Client: I have two sequences here. What is the target, and where does the binder sit?
The target, a macro domain-containing protein from Thripinae: MAPVVELWGDLLAMPGALAHAVSSDFHMSAGIAVDFKKCFGRVDELLAQGKGVGEVAYLKHKSTYVFYLITKKHYSNKCISLNNVFSCLVHLNHLCTSLGVREVSMPRIGCGLDLLKYSDILPRVCAAFQDSYVQVNILTPPPSIQGLSVLGDGQGVRYLISRGKLANGMGIELHLKTVGLSRSGQTISQLLDVLNGMPNNSLGDVLVLIGTNDFMKLCSSDEKQRRERKAIRGKWSALRTVLSNKCKACCRAIITTVPPIPKILNPAHSVATKEHWLWNYINQSLKDLSASRFHVLDLEAVFMKDGIGNEDFFER
The starting binder, a 68-residue minibinder: MLRRWRDDDDDDDAFEEALFDAIDFRVLESLLRRFENRPASDSGDSRGRRQYDSLLRLYQRLRRRRRR

Predicted starting complex, target first:
């Protein structure tokens, strides 16, 4: 029995069979259907299959299939029945089985413009593929701000909660400490592990807020600081390389410098000379890697004046 | 305060709000400059232009707020 797997990323970057929801008129003028129309076209062929609500149309595309779950009659219909979605999913499993498709990737069916709750949809996907040999991947775009998917630590989580519109079912509860690809306590190495598990070209433009946890670990480790600070420079370089593969070629990463930690950069409490030097070293090593597709945003001028914290932002 | 910091909770709500405002502003600047530096397309300019206009309006609103 194959599992249902939830992944972050662009559905159209997935290899193999794809599925998405449409109306029976195949208008395909909004949502992910626009991308399917651009990539695969052949609307007249889909119309000729004569499929109605609760059924599945499909195209053979090269060595795989593209499935069209007909969840409503007309593109402007506001109400989608969960029973019709489930019928489509059952038909999809049958079709995949009969066509020899062992893996299919889909979005959170009905949870975008049709406003169904993912808490209702996921169980129905699981039930429709219960005892199936077909593996289902559910792809969700990572939560974003200004069109940039946010990859980070707890600052990324709180930034998303503060500024973002979170998609259906993402669980923006503070006690969970994870929103999309941002996770409280995440280090550069942990983010690299997450990214390495993703398909190439599966990310659009991204905003990266990482490195604070790495910096703080270095602050607590005087004995190994020389070796450890070189390691973080290597981690920045690895991050740039990995992002160049995971972001689409037309897209880029924007990454901020590590923000100043008020308690550490306050001169009144200072061991700040060594920690300030380390903070500058880490950020300078990041800035040295800035490139057209890995754009470093330097936040230091906002928070620093004459080499110390700007009094407007720090308590003395 | 350090414990909250190490769990990635910001230790100062005012600092974190200022941080996020700075990120918003600098990200918008970067996005606008990217659009301004792109060569004009033959035919597909309407989506890009609408995106640019939307970003420009947001940037101008944020710039007015930051004058404080």
């Amino acid at each position: 029995m194959a599992p249902v797997v939830e992944l972050w990323g662009d559905l159209l970057a997935m290899p193999g069979a794809l599925a998405h929801a449409v109306s029976s008129d195949f208008h395909m003028s909004a949502g992910i259907a626009v991308d399917f129309k651009k990539c695969f076209g052949r609307v007249d062929e889909l119309l000729a299959q004569g499929k109605g609500v609760g059924e599945v149309a499909y195209l053979k595309h090269k060595s795989t299939y593209v499935f069209y779950l007909i969840t409503k009659k007309h593109y402007s219909n506001k109400c989608i029945s969960l029973n019709n979605v489930f019928s489509c999913l059952v038909h999809l499993n049958h079709l995949c089985t009969s066509l020899g498709v062992r893996e299919v990737s889909m979005p959170r069916i009905g949870c975008g413009l049709d406003l169904l709750k993912y808490s209702d949809i996921l169980p129905r996907v699981c039930a429709a593929f219960q005892d199936s040999y077909v593996q289902v991947n559910i792809l969700t775009p990572p939560p974003s701000i200004q069109g940039l998917s946010v990859l980070g630590d707890g600052q990324g989580v709180r930034y998303l909660i503060s500024r973002g519109k979170l998609a259906n079912g993402m669980g923006i509860e503070l006690h969970l400490k994870t929103v999309g690809l941002s996770r409280s306590g995440q280090t550069i190495s942990q983010l690299l592990d997450v990214l390495n598990g993703m398909p190439n070209n599966s990310l659009g433009d991204v905003l990266v807020l990482i490195g604070t946890n790495d910096f703080m670990k270095l602050c607590s480790s005087d004995e190994k600081q020389r070796r450890e600070r070189k390691a973080i420079r290597g981690k920045w370089s690895a991050l740039r390389t990995v992002l160049s593969n995971k972001c689409k070629a037309c897209c880029r990463a924007i990454i901020t410098t590590v923000p100043p930690i008020p308690k550490i950069l306050n001169p009144a409490h200072s061991v700040a000379t060594k920690e300030h030097w380390l903070w500058n070293y880490i950020n300078q090593s990041l800035k040295d890697l800035s490139a057209s597709r890995f754009h470093v945003l330097d936040l230091e001028a906002v928070f620093m004046k004459d080499g110390i914290g700007n009094e407007d932002f720090f308590e003395r | 305060m350090l414990r909250r910091w190490r769990d990635d909770d910001d230790d100062d709500d005012a600092f974190e709000e200022a941080l996020f405002d700075a990120i918003d502003f600098r990200v918008l600047e970067s996005l606008l400059r990217r659009f301004e530096n792109r060569p004009a397309s033959d035919s597909g300019d309407s989506r890009g232009r609408r995106q640019y206009d939307s970003l420009l309006r947001l940037y101008q609103r944020l710039r007015r707020r930051r004058r404080r």

Consultant: Everything here, from the structures to the binding outcomes, is computed; nothing has been measured. In the starting model, binder helix 1 does most of the work. Its Phe15, Leu19, Ala22 and Ile23 cover a greasy target patch that includes Pro259, Pro262, Val302, Phe303 and Leu299. Its acids Glu16, Glu17, Asp21 and Asp24 pair with target Arg158 and Arg163. Further along, Arg34 pairs with target Asp205.

Client: Round 1 makes three swaps: F15H, E16D and D42G. Phe15 packs on target Pro260, Pro262, Phe303 and Phe314, Glu16 forms a salt bridge with Arg158, and loop residue Asp42 touches nothing steadily. Does this variant bind better or worse than the starting design?

Consultant: Neither; predicted binding is about the same, so the starting design remains the running best. His15 keeps only Pro262, while Asp16 still pairs with Arg158. Asp is shorter than Glu but carries the same charge, which probably helps preserve that pairing.

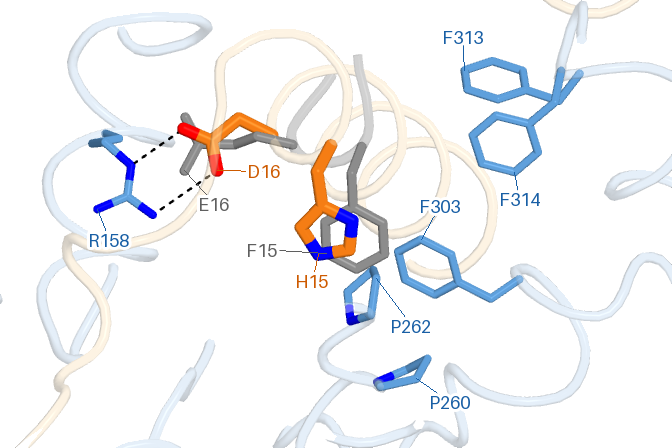
F15H and E16D near target Arg158, Pro260, Pro262, Phe303, Phe313 and Phe314, with old side chains gray, new ones orange and target residues blue. Each close-up shows one of several predicted models, with close polar atoms joined by dashes; the text goes by what most predictions agree on, which may be fewer bonds.

Client: Round 2 tries D9F, A18W and D24L on the starting design. Asp9 has no steady contact, Ala18 packs on target Phe313, and Asp24 hydrogen-bonds to Tyr159 and pairs with Arg163. How does this alter the interaction?

Consultant: It is predicted to be greatly diminished, so the swaps are dropped. The binder settles into a different pose, where Phe9 and Trp18 find no steady contact and Leu24 packs on Phe303. Leu24 cannot replace the lost charge pairing, a plausible part of the problem, though the three swaps can't be separated.

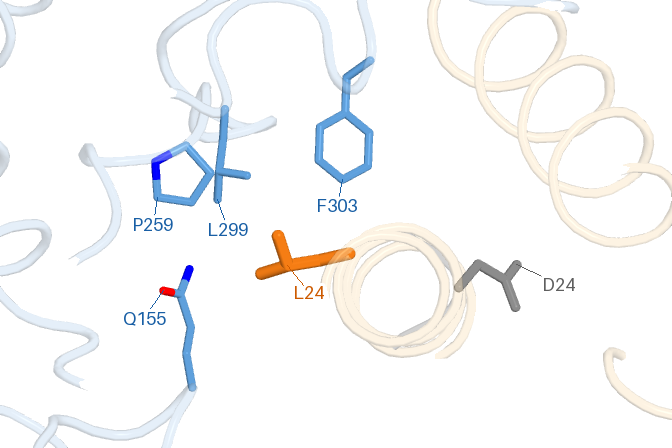
D24L near target Gln155, Pro259, Leu299 and Phe303, with the old binder laid onto the new pose.

Client: Round 3 swaps W5F, D8A and A14G into the starting design. Trp5, in the loop before helix 1, packs on target Thr212, Met216 and Ile261; Asp8 and Ala14 have no steady contacts. How is the favourability of binding affected?

Consultant: It is essentially unaffected, by prediction, and the running best stands. Phe5 loses all three of Trp5's contacts, and Asp24 no longer packs on Tyr159. The unchanged ranking suggests that Trp5's contacts contribute little.

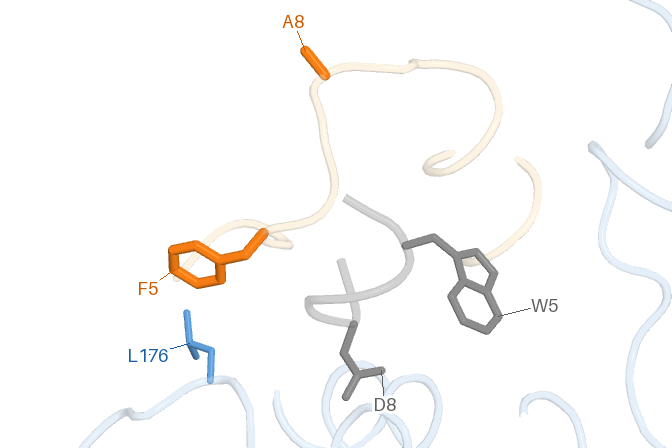
W5F and D8A near target Leu176, with the old binder laid onto the new pose.

Client: Round 4 returns to Trp5 with W5Y, plus D9A and Q60R. Asp9 and Gln60 touch nothing steadily. Better binder, worse binder or equivalent?

Consultant: Equivalent, as modelled, so nothing carries forward. Tyr5 makes no steady contact, nor does Arg60, but Ala9 now packs on Met216 and Ile261. That nonpolar contact may offset some of what Trp5 gave up.

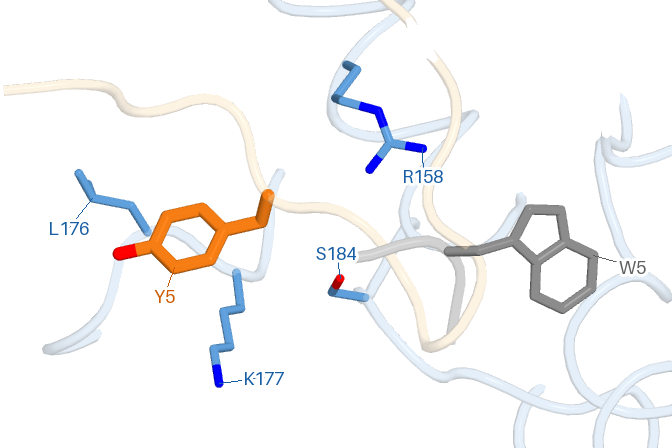
W5Y near target Arg158, Leu176, Lys177 and Ser184, with the old binder laid onto the new pose.

Client: Round 5 applies S30F, L32I and R66L to the starting design. Ser30, on helix 1, hydrogen-bonds to target Arg252 through both its backbone and its side chain. Leu32 and Arg66 have no steady contacts. Is the result a stronger or weaker binder?

Consultant: Stronger, according to the prediction, and all three swaps carry forward as the new running best. Phe30 gives up the Arg252 hydrogen bonds and packs on Ile254 and His295. Arg34 loses two contacts but keeps its salt bridge with Asp205. A large aromatic side chain covering nonpolar surface is a likely reason, though no round tests S30F alone.

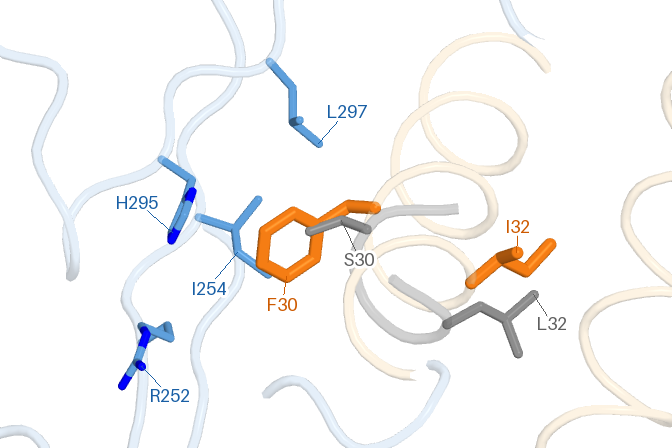
S30F and L32I near target Arg252, Ile254, His295 and Leu297.

Client: Round 6 builds on that with F20L, D24Y and L55E. Phe20 packs on target Arg158, Tyr159 and Ser162, Asp24 contacts Tyr159 and pairs with Arg163, and Leu55, on helix 2, only grazes Gln146. Does it bind better or worse than the running best?

Consultant: Worse; predicted binding drops, and the swaps are discarded. Leu20 touches Tyr159 and Arg163, Tyr24 reaches Ile145, Gln146 and Tyr159, and Glu55 gains a hydrogen bond to Gln146. Losing Asp24's negative charge opposite Arg163 may outweigh those gains.

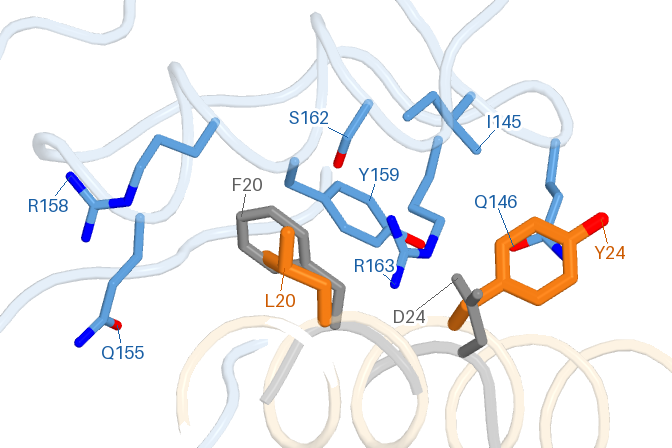
F20L and D24Y near target Ile145, Gln146, Gln155, Arg158, Tyr159, Ser162 and Arg163.

Client: Round 7 puts E16V, I23P and R26F into the running best. Glu16 pairs with Arg158, Ile23 packs on Tyr159, Leu209 and Leu299, and Arg26 packs on Leu297 and Val302 while its side chain hydrogen-bonds to the backbone of Asp298. How does this alter the interaction?

Consultant: The interaction is predicted to be severely diminished, and the running best stays put. The model can't place the binder reliably, so there are no new contacts to interpret. Proline tends to disrupt a helix, which makes I23P a natural suspect, but it isn't tested alone.

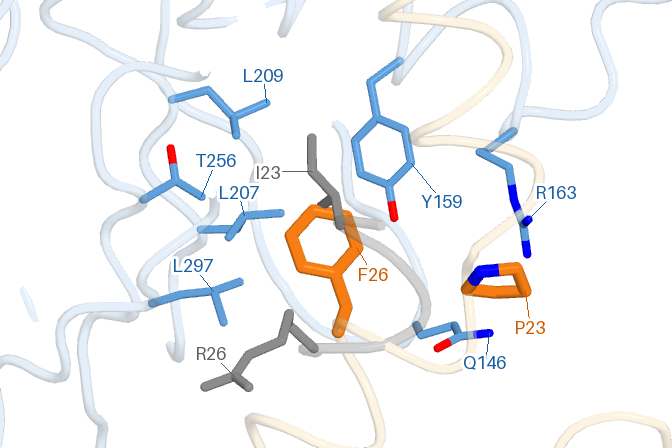
R26F and I23P near target Gln146, Tyr159, Arg163, Leu207, Leu209, Thr256 and Leu297.

Client: Round 8 combines R6I, E16D and L58Q. Arg6 has no steady contact, Glu16 pairs with Arg158, and Leu58, on helix 2, only brushes Gln146. What happens to the favourability of binding?

Consultant: It goes up, by prediction, and all three swaps join the running best. Ile6 lightly touches Met216, Asp16 keeps the Arg158 salt bridge, and Gln58 hydrogen-bonds to Gln146. Elsewhere, Asp8 hydrogen-bonds to Asn213 and Phe15 adds Ile261. A polar Gln58 suits a polar Gln146, but the gain can't be assigned to one swap.

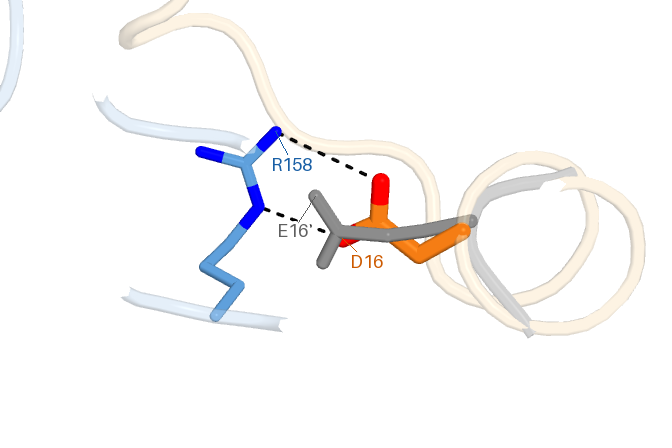
E16D near target Arg158.

Client: Round 9 tries W5Y, I23V and E29F. In the running best, Trp5 and Glu29 have no steady contacts, while Ile23 packs on Tyr159, Leu209 and Leu299. Better, worse or equivalent?

Consultant: A much worse binder, as predicted, so none of this is kept. Again the binder has no reliable placement, and the contacts can't explain why.

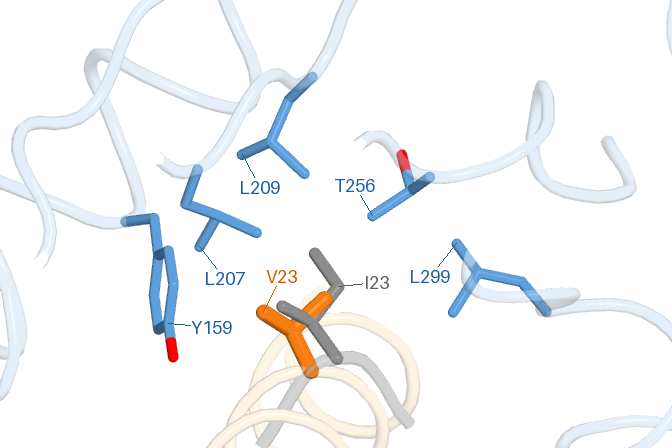
I23V near target Tyr159, Leu207, Leu209, Thr256 and Leu299.

Client: Round 10 keeps W5Y and I23V but leaves Glu29 alone and adds R26L. Arg26 packs on Leu297 and Val302 and hydrogen-bonds to the backbone of Asp298. Stronger or weaker?

Consultant: Neither; it is predicted to be comparable, and the running best is unchanged. Val23 keeps Tyr159 and Leu209 and touches Thr256. Leu26 loses the hydrogen bond but packs on Leu297, Leu299 and Val302, so nonpolar contact may compensate.

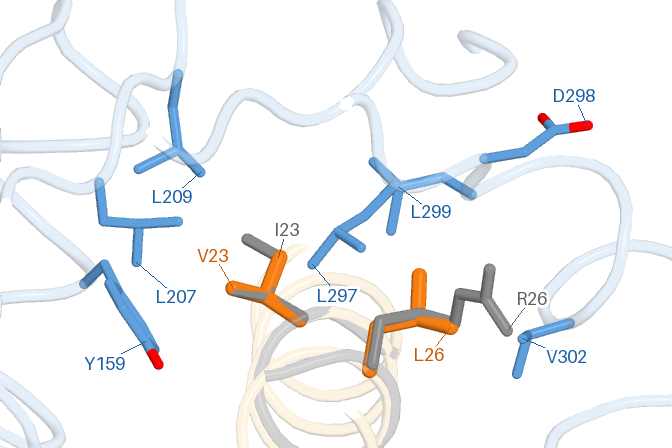
I23V and R26L near target Tyr159, Leu207, Leu209, Leu297, Asp298, Leu299 and Val302.

Client: Round 11 has W5Y and I23V once more, now with Q60R. Gln60 touches nothing steadily. Does it bind better or worse than the running best?

Consultant: About the same, by prediction, so no change is adopted. Tyr5 packs on Met216, Val23 holds all of Ile23's contacts and adds Thr256, and Arg60 stays idle. Since W5Y and I23V are tolerated here, E29F becomes the likely culprit in round 9.

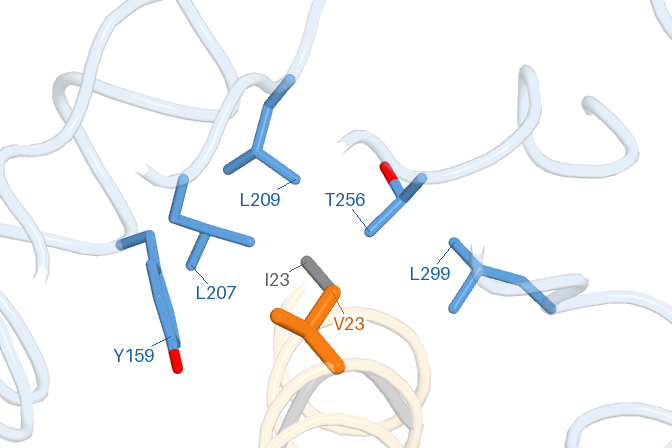
I23V near target Tyr159, Leu207, Leu209, Thr256 and Leu299.

Client: Round 12 makes F15A, F20G and A22E. Phe15 packs on Pro259 through Pro262 and Phe303, Phe20 on Arg158, Tyr159, Ser162 and Arg163, and Ala22 on Val302 and Phe303. How is the interaction altered?

Consultant: It is diminished in the prediction, and the swaps are not retained. Ala15 has no steady contact, Gly20 has only a backbone hydrogen bond to Arg163, and Glu22 keeps just Val302. Glu17 also loses its salt bridge with Arg163. Removing two large aromatic side chains probably strips away much of the packing.

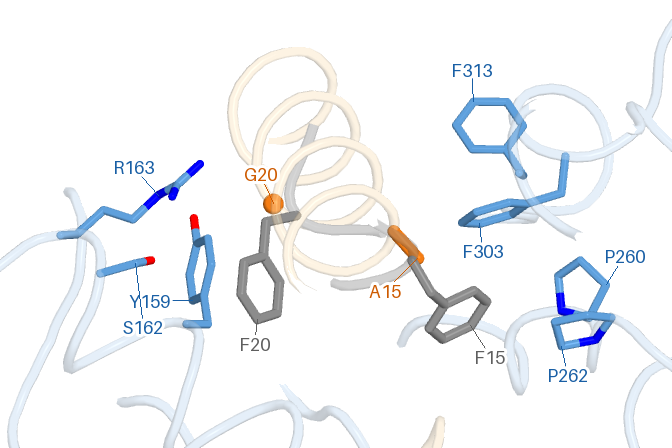
F20G and F15A near target Tyr159, Ser162, Arg163, Pro260, Pro262, Phe303 and Phe313.

Client: Round 13 pairs I23V with F25Y and L55P. Phe25 packs on Val302 and Ile308, and Leu55 grazes Gln146. What does this do to the favourability of binding?

Consultant: It goes down sharply, by prediction, leaving the running best in place. Val23 keeps Tyr159 and Leu299, but Tyr25 and Pro55 have no steady contacts. I23V is tolerated in rounds 10 and 11, so suspicion falls on the other two; proline may well disturb helix 2.

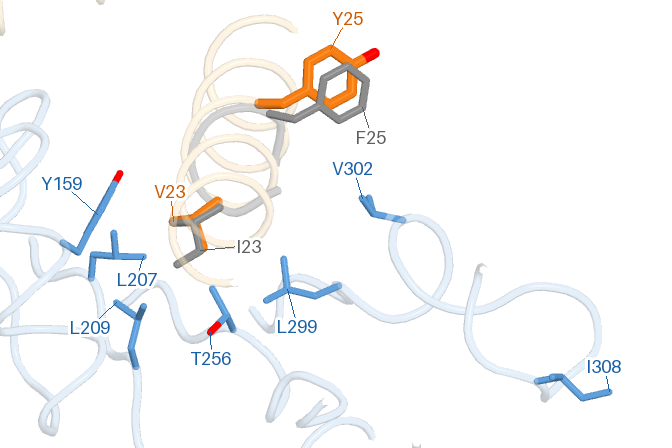
I23V and F25Y near target Tyr159, Leu207, Leu209, Thr256, Leu299, Val302 and Ile308.

Client: Round 14 swaps D10E, L31N and Y59F. Asp10 only skims Arg158, Leu31 packs on Gln146, and Tyr59 has no steady contact. Better, worse or equivalent?

Consultant: A worse binder, as modelled, so the running best survives. Phe59 gains Phe314 and Leu28 gains Gln146, but Glu10 touches nothing steadily, Asn31 barely reaches Gln146, and Gln58 loses its hydrogen bond there. Weaker contact around Gln146 may be the cause.

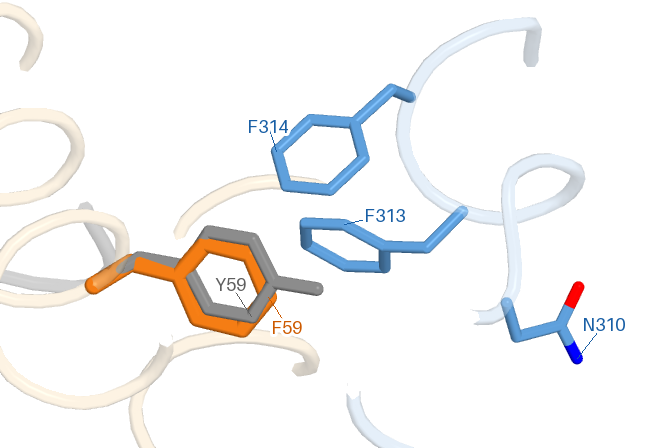
Y59F near target Asn310, Phe313 and Phe314.

Client: Which design comes out on top, and how does it differ from the start?

Consultant: The round 8 design, predicted to bind far better than the start. It carries R6I, E16D, S30F, L32I, L58Q and R66L.
The final binder: MLRRWIDDDDDDDAFDEALFDAIDFRVLEFLIRRFENRPASDSGDSRGRRQYDSLLRQYQRLRRRLRR

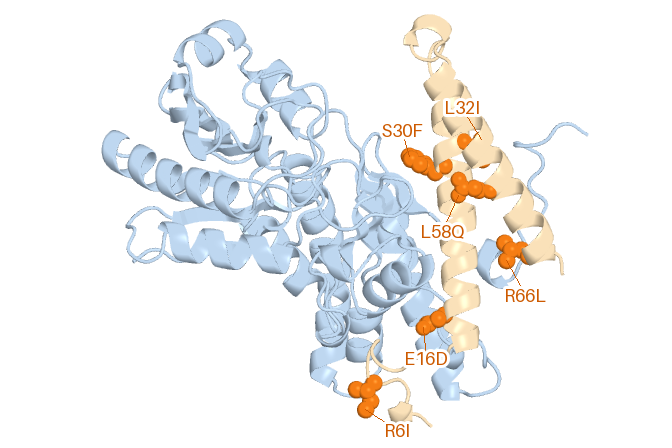
The whole final complex, with the target pale blue, the binder pale orange and the side chains that differ from the start shown as orange spheres.

Client: So what does this target want from a binder?

Consultant: The predictions favor a helix with two kinds of side chain. Acids at 16, 17, 21 and 24 answer target Arg158 and Arg163. Asp or Glu serves at 16, while both replacements of Asp24 come in losing rounds, always with other swaps.

Nonpolar side chains at 15, 19, 22, 23 and 25 cover the patch around Pro259 to Pro262, Leu299, Val302 and Phe303. Val works at 23, and His at 15 is tolerated in the starting design. Keeping Phe20 looks prudent, since Leu and Gly there both accompany losses. Phe30 suits Ile254 and His295, and position 26 accepts Arg or Leu. Near Gln146, Leu31 and Gln58 are worth keeping together.

Position 5 looks permissive. Avoid proline within the helices, Phe at 29, and stripping out several large contacts at once; the evidence against proline comes only from combined swaps.